Engineer: What is the starting design, and how does it sit? These are the sequences.

Target, a flavodoxin domain-containing protein from Tindallia, possibly just one domain of it: MEKKENKRVVVLYKSFYGSTKQYAEWIVEETDGDCFELDKIKAEELQKYDVIVFGGGLYAAGINGMKTFQEIYDQIKEKRIIICAVGLSPVVEKVIHEVMEANVTAEMKGKVNFFLLRGAYDHQKQKFIHKMMMKALAAKIKSKKEEDRTEEDRGILECIQHPVNFMNKESIRPILDSIH

Starting binder, a 64-residue minibinder: NSSANMSPDEAMKAIREQFEKVKDEPDESVAVEKFAEQLLEIFRDDPAMVKFVKGLREEYKAQQ

Predicted complex (target, then binder):
Amino acid sequence: MEKKENKRVVVLYKSFYGSTKQYAEWIVEETDGDCFELDKIKAEELQKYDVIVFGGGLYAAGINGMKTFQEIYDQIKEKRIIICAVGLSPVVEKVIHEVMEANVTAEMKGKVNFFLLRGAYDHQKQKFIHKMMMKALAAKIKSKKEEDRTEEDRGILECIQHPVNFMNKESIRPILDSIH
Amino acid sequence: NSSANMSPDEAMKAIREQFEKVKDEPDESVAVEKFAEQLLEIFRDDPAMVKFVKGLREEYKAQQ
Repeated sequence: MEKKENKRVVVLYKSFYGSTKQYAEWIVEETDGDCFELDKIKAEELQKYDVIVFGGGLYAAGINGMKTFQEIYDQIKEKRIIICAVGLSPVVEKVIHEVMEANVTAEMKGKVNFFLLRGAYDHQKQKFIHKMMMKALAAKIKSKKEEDRTEEDRGILECIQHPVNFMNKESIRPILDSIH
Repeated sequence: NSSANMSPDEAMKAIREQFEKVKDEPDESVAVEKFAEQLLEIFRDDPAMVKFVKGLREEYKAQQ
């Protein structure tokens, strides 16, 4: 009698706010996989896995940890690779395209699955350095006429005023489906 | 270079780029000082922003 084995899954994450780590933990729970911070594992340790998921926090279309992940890509490129970005922007085609173009190399194109997830932000709980950045951004946004402010600008002003949480555990369903 | 020629969107991009350089610094006081110095240079011709950044740096020091 022949049984199909479950895919051995590892989730690597680089998280600044905690949202990316939480999504990684939810994926691990559903796949009975392993979970590591990206900077704390070597490519040699990844060889036993069938599926490698990398999740990074999104900043200005750049995925946190992507440079580190690209440095090990050649050693793992024969594996099933899934990349997810966790940000505050809506999950729409324009944003997905912009993030992919900024992060997915020509070599990766067509080989990796890419997903965009929504995170959470609580200004009062952030490190001071991040609060400095957000306050400086807000100061420049306030120098714009209101009609010239983008939806992102308004989102920044809002998230400084009160916590936002767009996280949704069900958003990992497409990722789980792509593993199989 | 000069803040007199920078649109608000260009200034915001510069702020994000400088933050990327310090975000992974393990010593927060080093990160805060370096980031403040970077912003003061970028906004050297913008007295309101200079005052604002200096205020943030002093706020951090007061919490230490």

Analyst: All structures and outcomes here are computed predictions, not measurements. The binder's three helices lie against the target's helical stretch from F128 to S143. Binder M12, I15, F19 and F35 cover nonpolar side chains there, while D9, D46 and E59 form salt bridges with target lysines.

Engineer: Binder M12 rests against target L137, K140 and I141. Does M12->K make the association less stable?

Analyst: Yes, it is predicted to be far less stable. The pose changes, and K12 has no lasting contact. A charge probably suits this hydrophobic patch poorly.

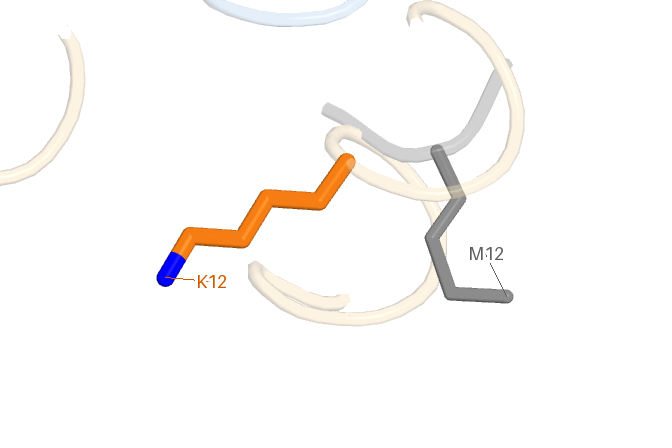
M12->K, with the old binder overlaid on the new pose, old side chain gray and new orange; target residues, blue in close-ups, are too distant to appear. Dashes in these pictures mark polar contacts in a single prediction; only those that persist from model to model count as bonds in the text.

Engineer: Binder E20 grazes target Y59, and K23 grazes F16, Y59 and N64. Would dropping E20->M + K23->M mean missing a better binder?

Analyst: Yes, predicted binding improves, making this the best design so far. M23 rests on target G62, and M20 brushes G62 and A102. Nonpolar chains may suit this loop better, though neither replacement is isolated.

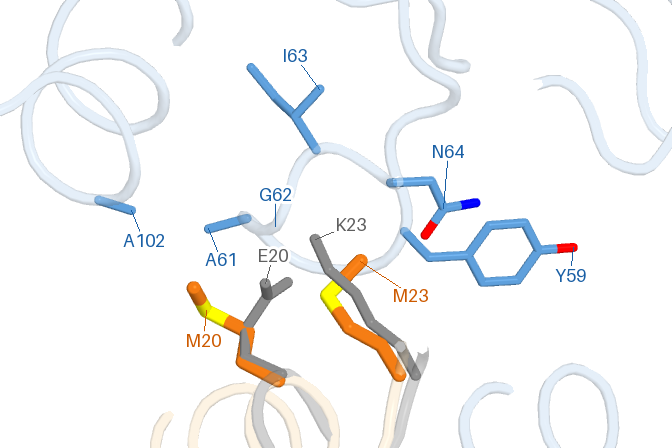
E20->M + K23->M, overlaid on the new pose, near target Y59, A61 to N64, and A102.

Engineer: Binder F35 lies on target I129, M132 and M133. How does F35->Y compare with the best design so far?

Analyst: Predicted binding is comparable, so F35 stays. Tyrosine keeps the same partners, and its hydroxyl apparently adds little.

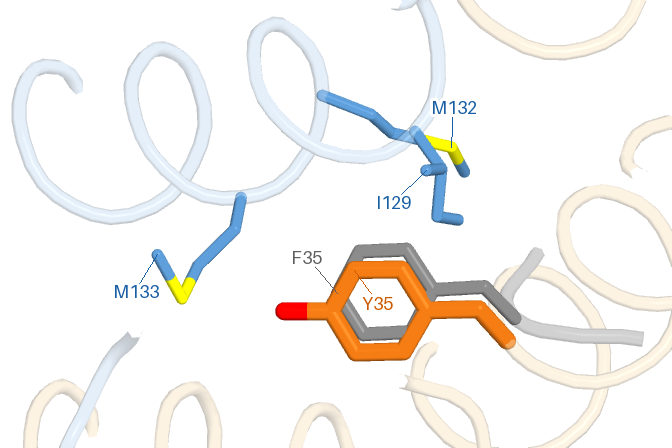
F35->Y beside target I129, M132 and M133.

Engineer: Binder A31 touches target I129, and F52 touches K135 and A139. Does A31->D + F52->Y weaken the association?

Analyst: Yes, greatly, in the prediction. Y52 adds a hydrogen bond to the K135 backbone, but D31 only grazes I129, and binder E28 loses its backbone hydrogen bonds to target F128 and I129. I suspect the charge beside I129, though either replacement could contribute.

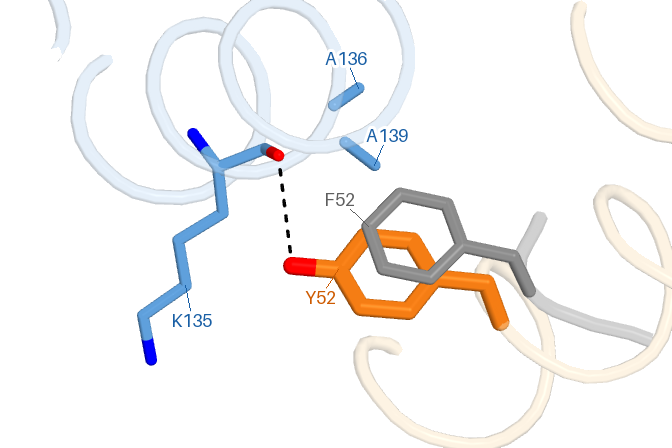
F52->Y beside target K135, A136 and A139.

Engineer: Binder E59 touches target F128 and forms a salt bridge with K135. If I skip E59->D, do I miss an improvement?

Analyst: No, predicted binding is about the same, and E59 remains. The shorter D59 keeps F128 but loses the bridge, suggesting that the bridge matters little.

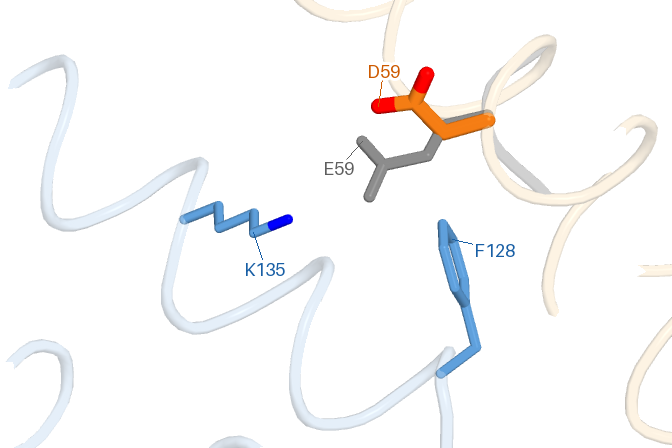
E59->D near target F128 and K135.

Engineer: Binder P8 meets target K144, and F19 meets Y59, I129, H130 and M133. How does P8->S + F19->V compare?

Analyst: It is predicted to bind worse. S8 adds a hydrogen bond to target S143, but V19 reaches only M133, and binder A31 and V32 lose I129. Valine may be too small, though the serine's share is unknown.

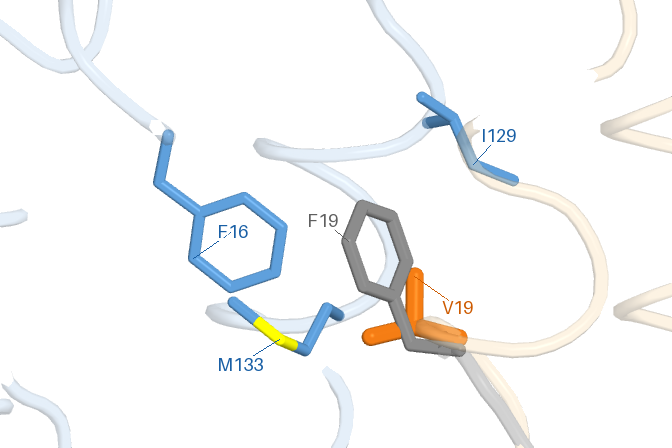
F19->V, overlaid on the new pose, near target F16, I129 and M133.

Engineer: Binder Y60 leans on target F128. Does Y60->R destabilize the complex?

Analyst: No, computed stability is about the same, so Y60 stays. R60 also contacts F128, perhaps because its long chain can stand in for the ring.

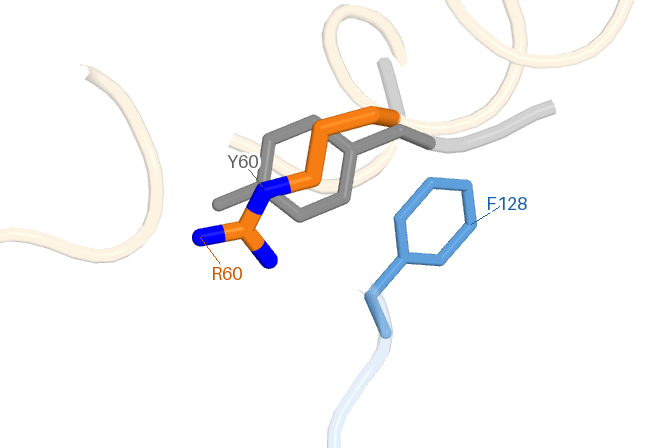
Y60->R beside target F128.

Engineer: Binder F19 still has those partners, and M20 brushes target G62 and A102. I'm tempted to drop F19->K + M20->E. Would I miss a better binder?

Analyst: No, drop it; predicted binding declines. K19 keeps only target I129 and M133, E20 has no lasting contact, and binder R16 loses a salt bridge with target E152. Charges probably suit this largely nonpolar area poorly, but their effects are not separated.

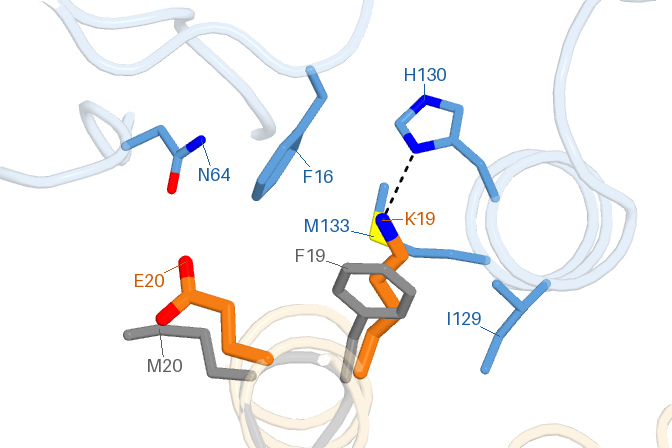
F19->K + M20->E, overlaid on the new pose, near target F16, N64, I129, H130 and M133.

Engineer: With F19->I alone, replacing that ring against target Y59, I129, H130 and M133, how does the binder compare?

Analyst: It is predicted to bind better and becomes the best design so far. I19 keeps Y59 and M133 and trades the others for A60 and L137. Binder M23 also reaches target Y59. Isoleucine's shape seems to fit better between the target's loop and helix.

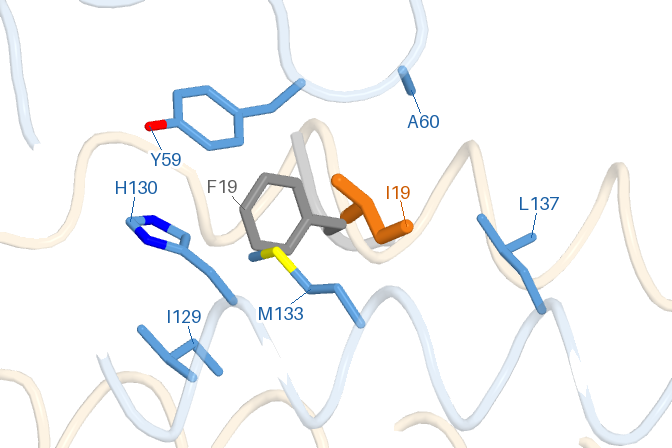
F19->I among target Y59, A60, I129, H130, M133 and L137.

Engineer: Binder M49 rests against target A136 and K140. Does M49->K make the association less stable?

Analyst: Yes, modelled stability falls. K49 touches A139 and K140 but leaves A136. Placing a positive charge beside K140 is a plausible cost.

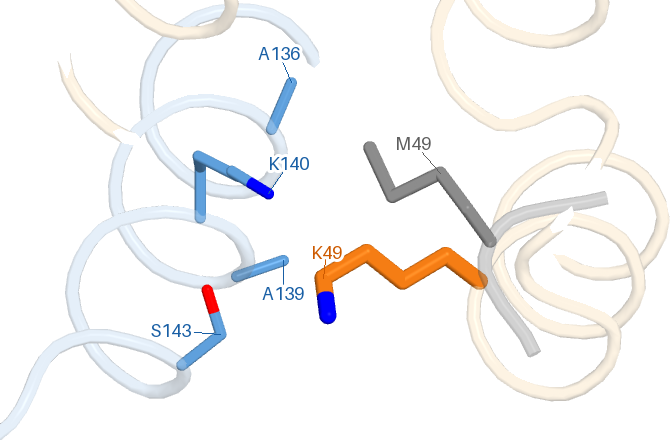
M49->K near target A136, A139, K140 and S143.

Engineer: Binder R16 touches target A60 and L137 and pairs with E152, while L56 touches M132 and K135. Would omitting R16->K + L56->V lose a better binder?

Analyst: Yes, keep it; predicted binding improves, and it is now the best design so far. K16 retains arginine's partners, including the salt bridge, and V56 meets target F128 and M132. These contacts don't clearly explain the gain or assign the credit.

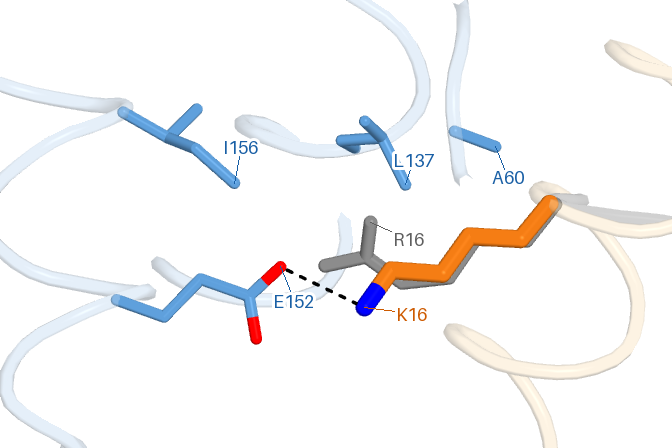
R16->K beside target A60, L137, E152 and I156.

Engineer: Binder E28 touches target K127, F128 and I129, hydrogen bonding to the backbone of the last two. E59 touches F128. How does E28->Q + E59->Q compare?

Analyst: It is predicted to bind far worse. Q59 keeps F128, but Q28 merely grazes I129, without the hydrogen bonds. A carboxylate suits the exposed backbone NH groups at a helix's start, so losing E28 is the likelier cause.

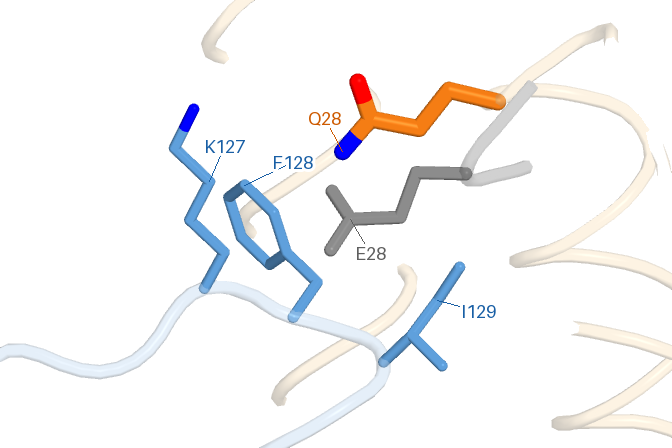
E28->Q near target K127, F128 and I129.

Engineer: Binder I19 contacts target Y59, A60, M133 and L137. Does I19->V destabilize the association?

Analyst: Yes, sharply, according to the prediction. V19 holds only M133, as it did earlier. Just one carbon shorter, valine apparently cannot span the gap between loop and helix.

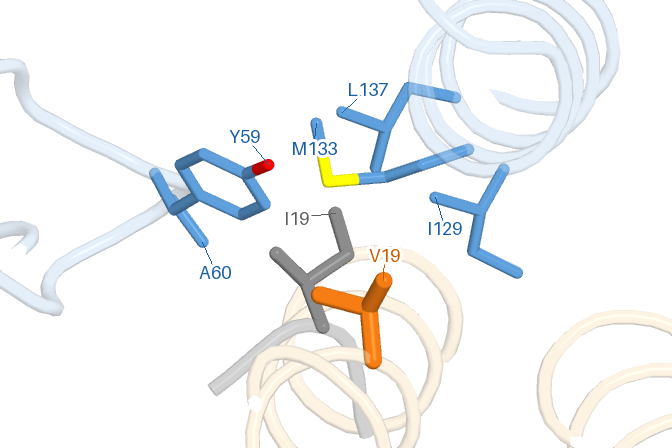
I19->V near target Y59, A60, I129, M133 and L137.

Engineer: Binder V56 sits against target F128 and M132. Would passing over V56->Y mean missing an improvement?

Analyst: No, expected binding is about the same, so V56 stays. Y56 keeps both and adds K135. The site seems to have room for a ring without rewarding it.

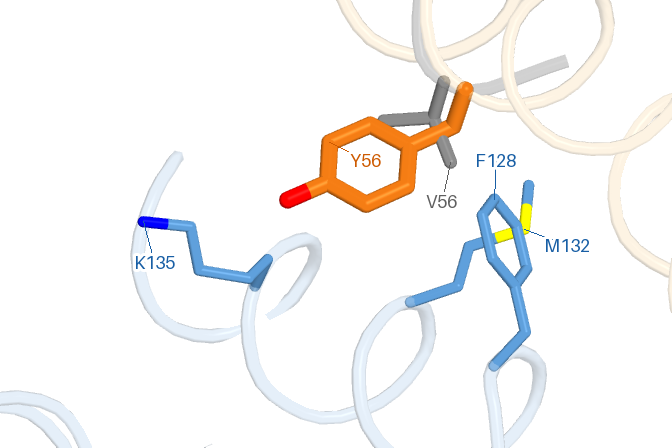
V56->Y beside target F128, M132 and K135.

Engineer: Binder A11 touches target K140, and K16 touches A60 and L137 while pairing with E152. How does A11->G + K16->L fare?

Analyst: Predicted binding is far worse. G11 hardly reaches K140, and L16 keeps A60 and L137 without the salt bridge. The lost charge pair, glycine's tendency to loosen helices, or both could be responsible.

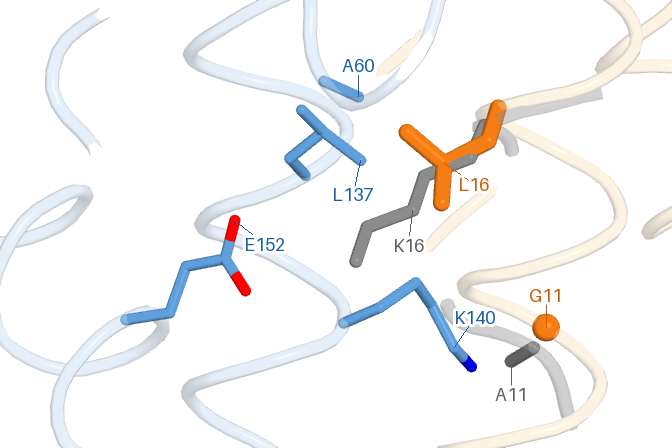
A11->G + K16->L near target A60, L137, K140 and E152.

Engineer: Binder D9 pairs with target K144 but lies near the like-charged D153, and E28 holds the backbone of F128 and I129. Does D9->Y + E28->Y weaken the association?

Analyst: Yes, the predicted loss is large. Y9 finds no stable partner, and Y28 touches target F16 and I129 without the backbone bonds. This again suggests that E28 matters, though D9's salt bridge disappears too.

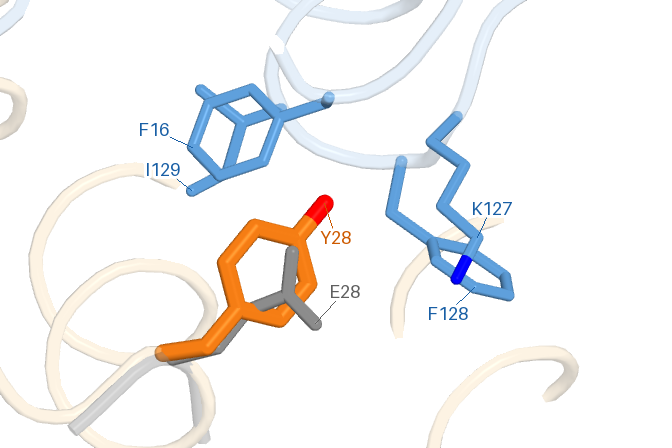
E28->Y, overlaid on the new pose, near target F16, K127, F128 and I129.

Engineer: Which design is best overall?

Analyst: The one carrying R16->K + F19->I + E20->M + K23->M + L56->V. It is predicted to bind far better than the start, with a confidently modelled interface.

Its sequence is: NSSANMSPDEAMKAIKEQIMKVMDEPDESVAVEKFAEQLLEIFRDDPAMVKFVKGVREEYKAQQ

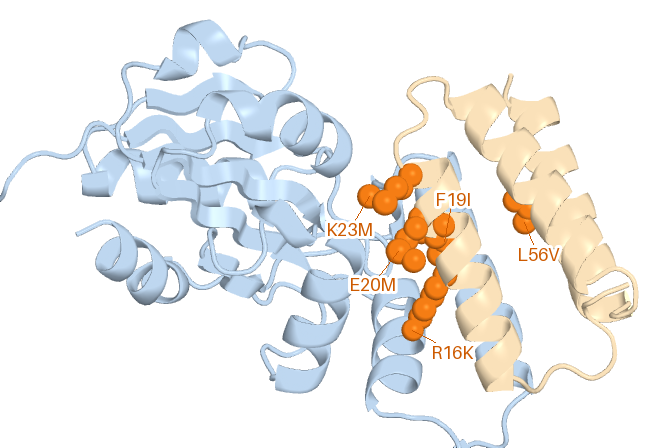
The whole final complex, target pale blue and binder pale orange, with side chains that differ from the start as orange spheres.

Engineer: What does this target want from a binder?

Analyst: The predictions favor nonpolar coverage of its helix, with binder M12 against L137 and I141, an aromatic at 35 over I129, M132 and M133, and M49 beside K140. At binder position 19 they favor isoleucine, spanning loop and helix, with methionines at 20 and 23 along the loop. Evidence from paired replacements also supports binder E28 at the backbone of target F128 and I129, and a positive residue at 16 facing target E152.

Binder positions 56, 59 and 60 tolerate some variation. The predictions argue against lysine at 12 or 49 and valine at 19 and, less certainly, against charge at 19 or 31, glycine at 11 and losing D9.